Mutating an antibody against an SGF29 C-terminal domain-containing protein

A glutamine sits at the heart of this site, on a strand between a lysine and an acidic loop, with a small hydrophobic patch nearby. The target is an SGF29 C-terminal domain-containing protein from Mucoromycotina, possibly just one domain of it, and the binder is an antibody Fv.

Target: MLQPRNVIAVHEADEIHGAEISVGNDVLALYPGTTCFYKATVITPPSKNKDTNYLSSYKVQFEDDNDQVKYVLARNVLEVPKPK

Starting design: VH: QVQLTESGPGLVAPSQSLSITCTVSGFSLSDYRVHWVRQPPGKGLEWLVVILSKGFERYNSALKSRLSISKDNSKSQVFLKMNSLQTDDTAMYYCARGNVMDYWGQGTTLTVSS VL: DIELTQSPATLSVTPGDSVSLSCRASQSVDQVLHWYQQKSHESPRLLIKYADTLESGIPSRFSGSGSGTDFTLSINSVETEDFGMYFCQQSLYSQRTFGGGTKLEIK

A model of the two together, with the target as the first chain:
């Protein structure tokens, strides 16, 4: 069962663009077509994304959705707080 | 500081069961998936099973009938069981952390021999 | 299951040579392919994640490329510590699979 997060951390677009999350890092990403955030891993950050159909987007792999790969707008991708 | 350490019986007779433990430190099992991977002597790597951070399990389909995985988050331990051992189950058994397996244990050798 | 076919099975080289190792998938794995090094009597070590991203602490002479079904690990100017086994591994599908490996050995 996925653990949804109903709060979307919406920031100004330039704030989001200035803090790119590196490949292989865990994130919370808004699952396309929903209002819920789910754990995923970054495959491609926006600066390296060559697919013009998904501008300003991360390519991510969702953990709990059978490892499905999807594009998520950068403003809808959040860093996971690191455990101590 | 991230460490994984496998422990198991070393030598087991054919038709018996394997029970091995992966003890982890430097991270929480509630945050990371853990895989089991084996390597027969002089051969390649074979993925066996993973337990996800939330406890879901994914098995190598060819071995699923003989495998089970479980964990105890409070003890930082992941457990592998394999039934009906045969001599070709002789291998080094590793546990590894994460989707991309960035940390591996040192491995524990299982020999299946009468 | 996704088969990963590595070639060549063995690659004999002199230190200083530049080499490329191939991994071909039986169907697309997107970019979700990783490379590991295993030296004699050691555990595997992650080198490259997601086809082309170097893991922290891995020397820059290692690089990866490809997507879909055709992937390459390149080593620019092989050093003596690079000899050993190299495995590719896909994690797009829940049935994780490894390639059969390429042995890099001194000529």
């Amino acid at each position: 069962m996925l653990q949804p997060r109903n709060v979307i951390a919406v920031h100004e677009a330039d704030e989001i663009h200035g803090a790119e999350i590196s490949v292989g890092n865990d994130v919370l990403a808004l699952y396309p077509g929903t209002t819920c955030f789910y754990k995923a891993t970054v495959i491609t950050p926006p600066s390296k994304n060559k697919d013009t159909n998904y501008l300003s987007s991360y390519k991510v792999q969702f953990e709990d959705d059978n490892d499905q790969v999807k594009y998520v707008l950068a403003r809808n991708v959040l860093e996971v707080p690191k455990p101590k | 500081q991230v460490q994984l350490t496998e422990s198991g019986p070393g030598l087991v007779a054919p038709s018996q069961s394997l029970s091995i433990t992966c003890t982890v430190s430097g991270f929480s099992l509630s945050d990371y998936r853990v895989h089991w991977v084996r390597q027969p002597p002089g051969k390649g790597l074979e993925w066996l099973v993973v337990i996800l951070s939330k406890g879901f399990e994914r098995y190598n389909s060819a071995l699923k009938s003989r495998l089970s995985i479980s964990k105890d988050n409070s003890k930082s331990q992941v457990f592998l069981k394999m039934n009906s051992l045969q001599t070709d189950d002789t291998a080094m058994y590793y546990c590894a952390r994460g989707n991309v397996m960035d940390y591996w244990g040192q491995g524990t050798t299982l020999t299946v021999s009468s | 299951d996704i088969e990963l076919t590595q070639s060549p099975a063995t690659l004999s080289v002199t230190p200083g040579d530049s080499v490329s190792l191939s991994c071909r998938a039986s169907q697309s794995v997107d970019q979700v392919l990783h490379w590991y090094q295993q030296k004699s009597h050691e555990s595997p070590r992650l080198l490259i994640k997601y086809a082309d991203t170097l893991e922290s602490g891995i020397p820059s002479r290692f690089s990866g490329s490809g997507s879909g079904t055709d992937f390459t690990l390149s080593i620019n100017s092989v050093e003596t510590e690079d000899f050993g086994m190299y495995f590719c591994q896909q994690s797009l599908y829940s049935q994780r699979t490894f390639g059969g490996g390429t042995k890099l050995e001194i000529k």

Numbering is sequential along each chain, and binder residues are marked VH or VL. All structures and binding effects here are computed and would need confirming at the bench.

1. VH F56K changes a CDR-H2 residue with no steady contact, and VL L92A shortens a CDR-L3 leucine that grazes target Q61, D67 and V69. Checked in silico, the pair looks like an upgrade and becomes the best design so far. Neither new residue makes much contact, but VH R33 gains packing and a salt bridge with target E63, and VH R58 hydrogen-bonds to target N66. The benefit may be indirect.

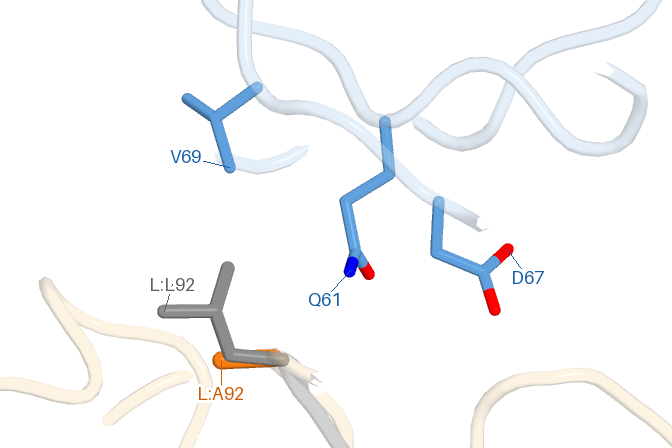
VL L92A near target Q61, D67 and V69, with the old side chain gray, the new one orange and target residues blue. The close-ups each come from a single predicted structure, whose polar contacts are dashed; the discussion ignores those that don't recur across predictions.

2. VH R58E, VH N99D and VL D30N alter, respectively, the bond to target N66, CDR-H3 hydrogen bonds to target T41 and Q61, and a CDR-L1 salt bridge to target K59. The change is predicted to hurt binding badly and is dropped. No reliable complex emerges. Adding two acids against an acid-rich site is a plausible cause.

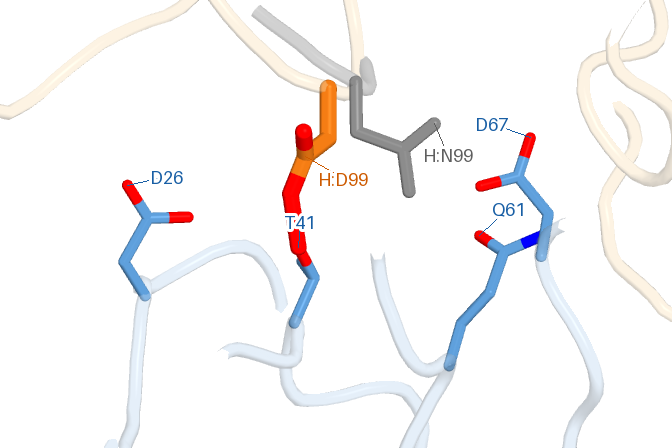
VH N99D with target D26, T41, Q61 and D67.

3. This candidate combines VH L52V, VH K56N and VL Q31D. VH L52 rests against target E63, VH K56 has no steady partner, and VL Q31 contacts target I43 and hydrogen-bonds to T44 and K59. Predicted recognition is far poorer than in the best design so far, which stays. VH V52 still meets E63, VH N56 brushes target D64, and VL D31 makes only a K59 salt bridge. VL V32 and Y50 both lose target Q61, which may matter, but no single mutation can be blamed.

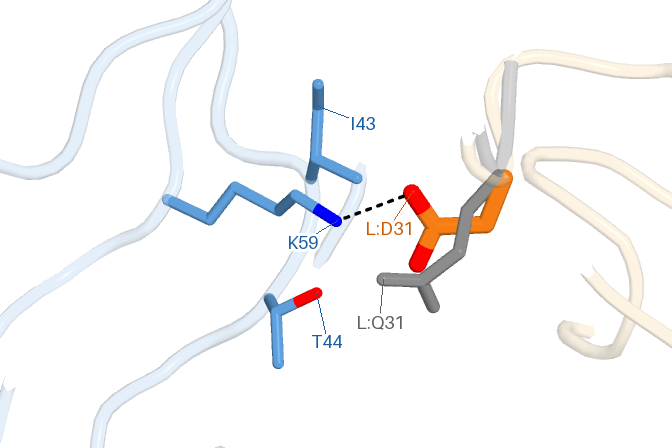
VL Q31D with target I43, T44 and K59.

4. VH N99E and VL S91N change two partners of target Q61, the latter bonding through its backbone. Checked in silico, this is a large downgrade and is discarded. The model finds no dependable binding mode. Both side chains grow, so crowding around Q61 is possible, as is repulsion of the new acid.

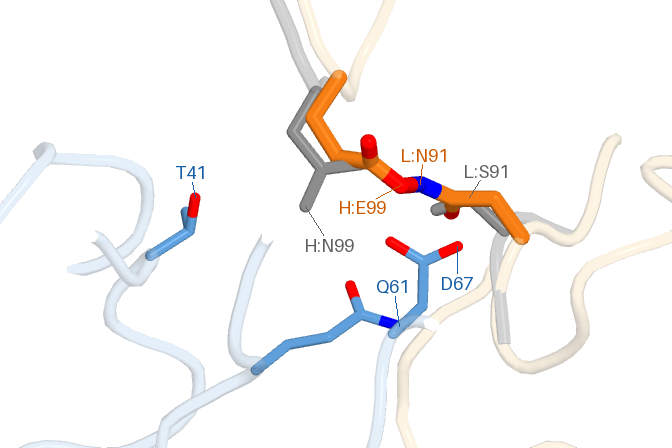
VH N99E and VL S91N with target T41, Q61 and D67.

5. VH K56Y replaces the unpartnered lysine, and VH N99K replaces the asparagine bridging target T41 and Q61. The change hurts predicted binding and is not kept. VH Y56 only skims target D64. VH K99 holds T41 and gains a salt bridge to target D26, but loses Q61, while VH D31 and S53 lose backbone bonds to target K39 and E63. Position 99 may suit a compact, neutral side chain better than either charge.

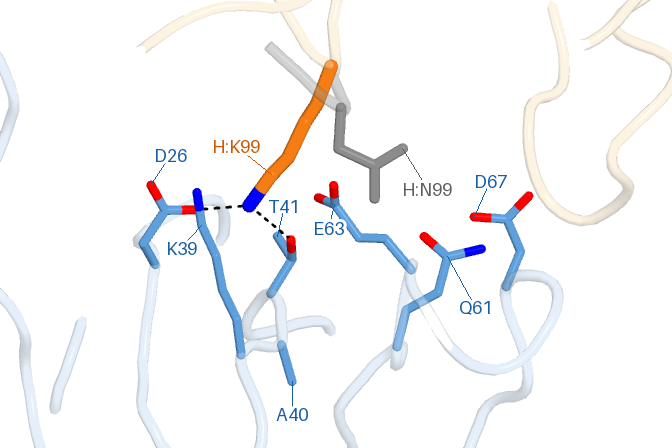
VH N99K with target D26, K39, A40, T41, Q61, E63 and D67.

6. VH R58K swaps the partner of target N66, and VL V32A trims a valine lying against target Q61. Modelled recognition is about equal to that of the best design so far, which stays. VH K58 keeps the hydrogen bond, as another long donor can. VL A32 hardly reaches Q61, so that packing seems dispensable here.

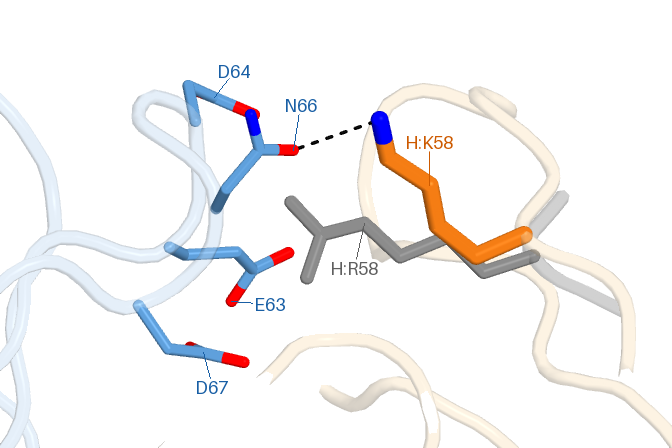
VH R58K with target E63, D64, N66 and D67.

7. VL D30S and VL Q31I replace both CDR-L1 partners of target K59, the second of which also holds I43 and T44. Checked in silico, this looks like a major downgrade and is dropped. No convincing complex forms. Serine has no charge and isoleucine no polar side-chain group, so this edge probably loses its anchor.

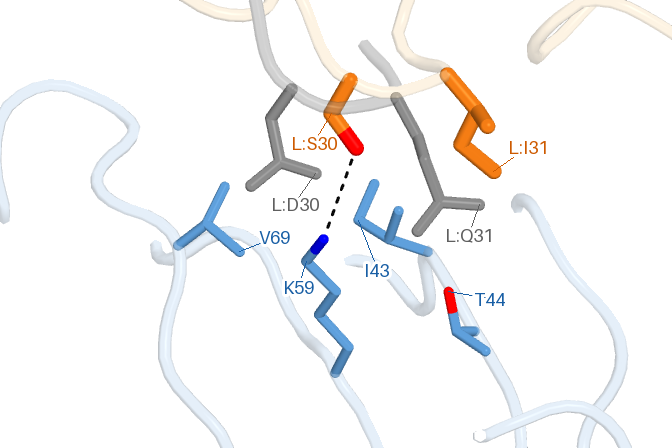
VL Q31I and D30S with target I43, T44, K59 and V69.

8. VH R58K, at the target N66 contact, now comes with VL D30M, at the target K59 salt bridge. The change is expected to hurt binding and is not kept. VH K58 retains N66, while VL M30 settles against target V69 instead of K59. VH R33 also loses target E63, and VL V32 loses Q61. Since R58K was tolerated in candidate 6, the methionine is the likelier cause.

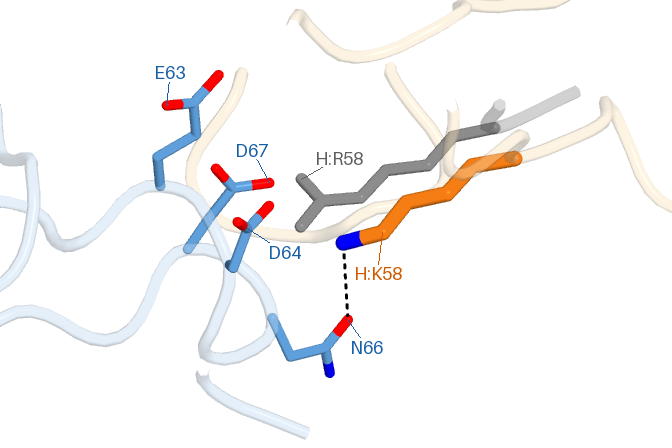
VH R58K with target E63, D64, N66 and D67.

9. The mutations are VH Y32G and R33L in CDR-H1, plus VL S91T. VH Y32 grazes target D26, K39 and K82, VH R33 pairs with target E63 and D67, and VL S91 bonds to target Q61. Predicted recognition is poorer, so the candidate is dropped. VH G32 only brushes K39, and VL T91 keeps the backbone bond. VH L33 still touches E63 but cannot form either salt bridge, probably the main cost.

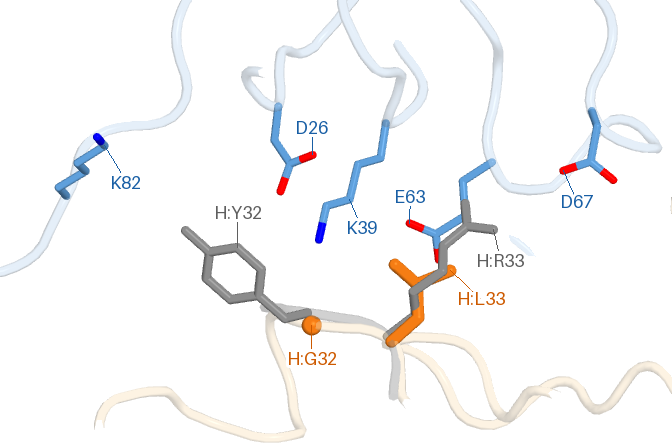
VH R33L and Y32G with target D26, K39, E63, D67 and K82.

10. VH D31Y, VH R58M and VL R96K alter a backbone bond to target K39, the bond to N66 and a CDR-L3 salt bridge to D67. Checked in silico, it looks like a wash and is not adopted. VH Y31 keeps the backbone bond and reaches target P83, VH M58 lies against N66, and VL K96 keeps D67. VH K56 picks up an N66 bond, while VH N99 loses target Q61 and VL Q31 loses K59. Gains and losses may cancel.

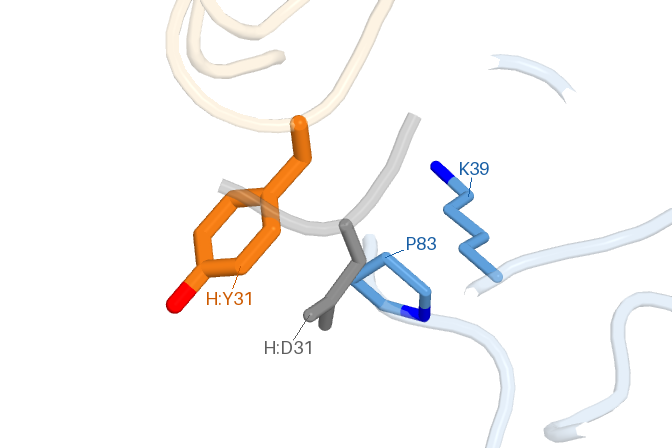
VH D31Y with target K39 and P83.

11. VH R58K again changes the target N66 partner, alongside VL Q31Y at the contact with target I43, T44 and K59. The change sharply hurts predicted binding and is discarded. The antibody finds no well-defined placement. Given candidate 6, suspicion falls on the tyrosine, whose ring may be too bulky here.

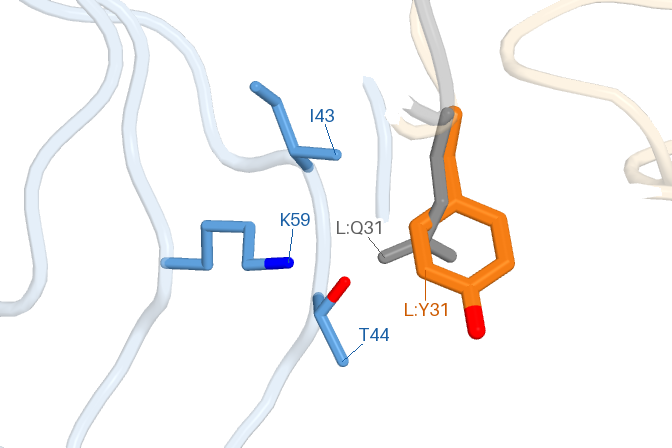
VL Q31Y with target I43, T44 and K59.

12. VH K54S removes a lysine salt-bridged to target D64, and VH K56R replaces one with no steady contact. Modelled recognition improves, making this the best design so far. VH S54 hydrogen-bonds to D64, while VH R56 lies against it, takes over the salt bridge and bonds to its backbone. VL S94 also gains a bond to target N66. Arginine's broad set of donors probably suits this loop.

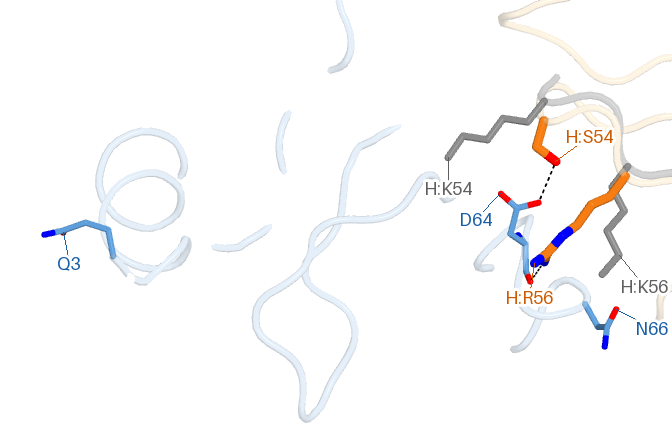
VH K54S and K56R with target Q3, D64 and N66.

13. VH L52T and VH R58N change the residues meeting target E63 and N66. Checked in silico, this is a downgrade and is dropped. VH T52 still contacts E63, but VH N58 scarcely reaches N66. Also gone are the VH R33 salt bridge to E63, the VH R56 bond to the target D64 backbone and the VL Y50 bond to target Q61. The shorter side chains may support the interface less well.

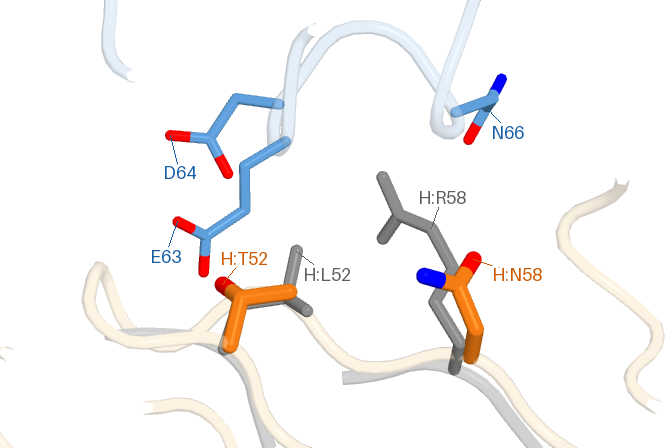
VH L52T and R58N with target E63, D64 and N66.

14. VH S54A and VL S94G remove hydroxyls from residues bonded to target D64 and N66, and VL R96K swaps a partner of target D67. The change helps predicted binding, giving a new best design so far. VH A54 and VL G94 make only glancing contact, VL K96 keeps its salt bridge, and VH N99 gains a bond to target T41. VH R56 loses its D64 packing and salt bridge but keeps the backbone bond. These contacts do not readily explain the gain.

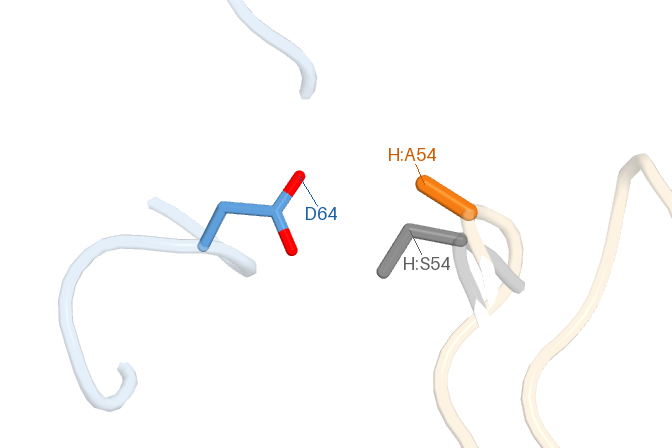
VH S54A beside target D64.

15. This candidate has VH S53G, VL D30S and VL Y50W. VH S53 bonds to target K39 and E63, VL D30 pairs with target K59, and VL Y50 in CDR-L2 covers target V23, G24, T41 and I43 while bonding to Q61. Predicted recognition is much poorer, and the candidate is dropped. VH G53 loses steady contact, VL S30 makes only a hydrogen bond to K59, and VL W50 covers the patch but loses Q61. Weakening three polar links at once probably accounts for it.

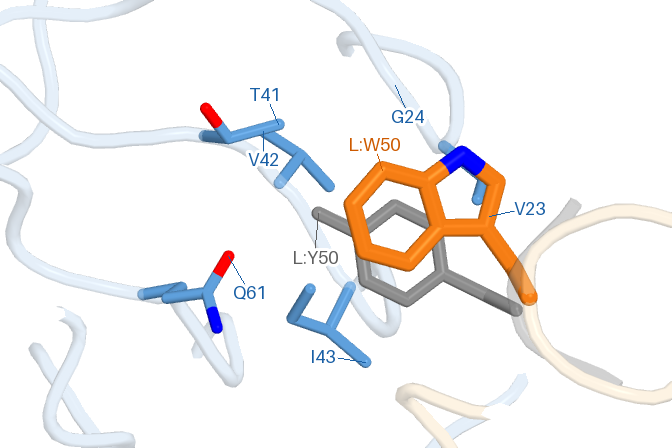
VL Y50W with target V23, G24, T41, V42, I43 and Q61.

16. VL Q31D changes the partner of target I43, T44 and K59, and VL K96R restores arginine opposite target D67. Checked in silico, it is roughly a wash, so the best design so far stands. VL R96 keeps the salt bridge, and VL D31 trades its three partners for a charge pair with K59. That trade seems tolerable, suggesting that the VH mutations contributed to the drop in candidate 3.

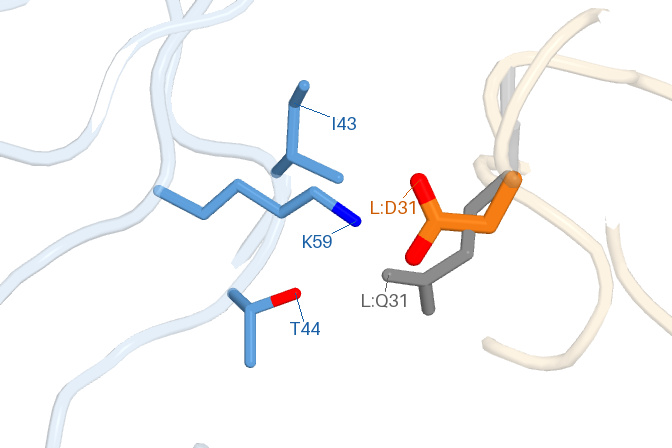
VL Q31D with target I43, T44 and K59.

The overall best is candidate 14, carrying VH K54A and F56R with VL L92A, S94G and R96K relative to the start. It is predicted to bind far better than the starting design, with a confidently modelled interface.

Final design: VH: QVQLTESGPGLVAPSQSLSITCTVSGFSLSDYRVHWVRQPPGKGLEWLVVILSAGRERYNSALKSRLSISKDNSKSQVFLKMNSLQTDDTAMYYCARGNVMDYWGQGTTLTVSS VL: DIELTQSPATLSVTPGDSVSLSCRASQSVDQVLHWYQQKSHESPRLLIKYADTLESGIPSRFSGSGSGTDFTLSINSVETEDFGMYFCQQSAYGQKTFGGGTKLEIK

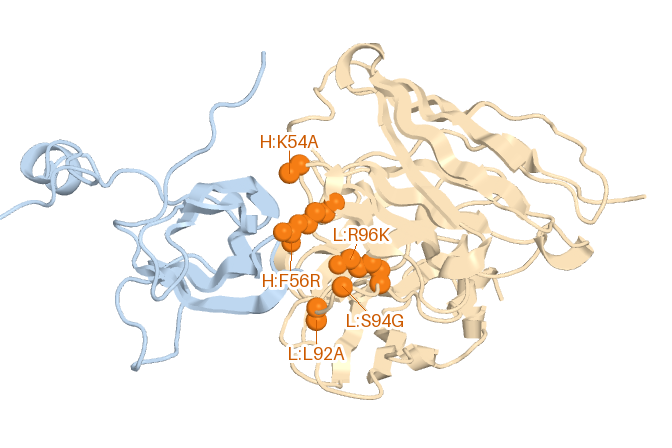
The final complex, with the target pale blue, the binder pale orange and side chains that differ from the start as orange spheres.

The predictions favor positive charge facing the target's acidic loop: arginine at VH 33 for E63 and D67, arginine at VH 56 for the D64 backbone, and lysine or arginine at VL 96 for D67. Target N66 suits a long side chain at VH 58, while VH 54 and VL 92 and 94 can be small.

Around target Q61, they favor keeping VH N99, the VL S91 backbone bond and VL Y50, whose ring also covers V23 and I43. VH S53 links target K39 and E63, and target K59 suits aspartate at VL 30 beside glutamine or aspartate at VL 31.

Designs are predicted to fare worse with a charge at VH 99, an acid at VH 58, leucine at VH 33, an uncharged VL 30 or a bulky hydrophobic VL 31. Every candidate combines mutations, so these preferences remain inferences.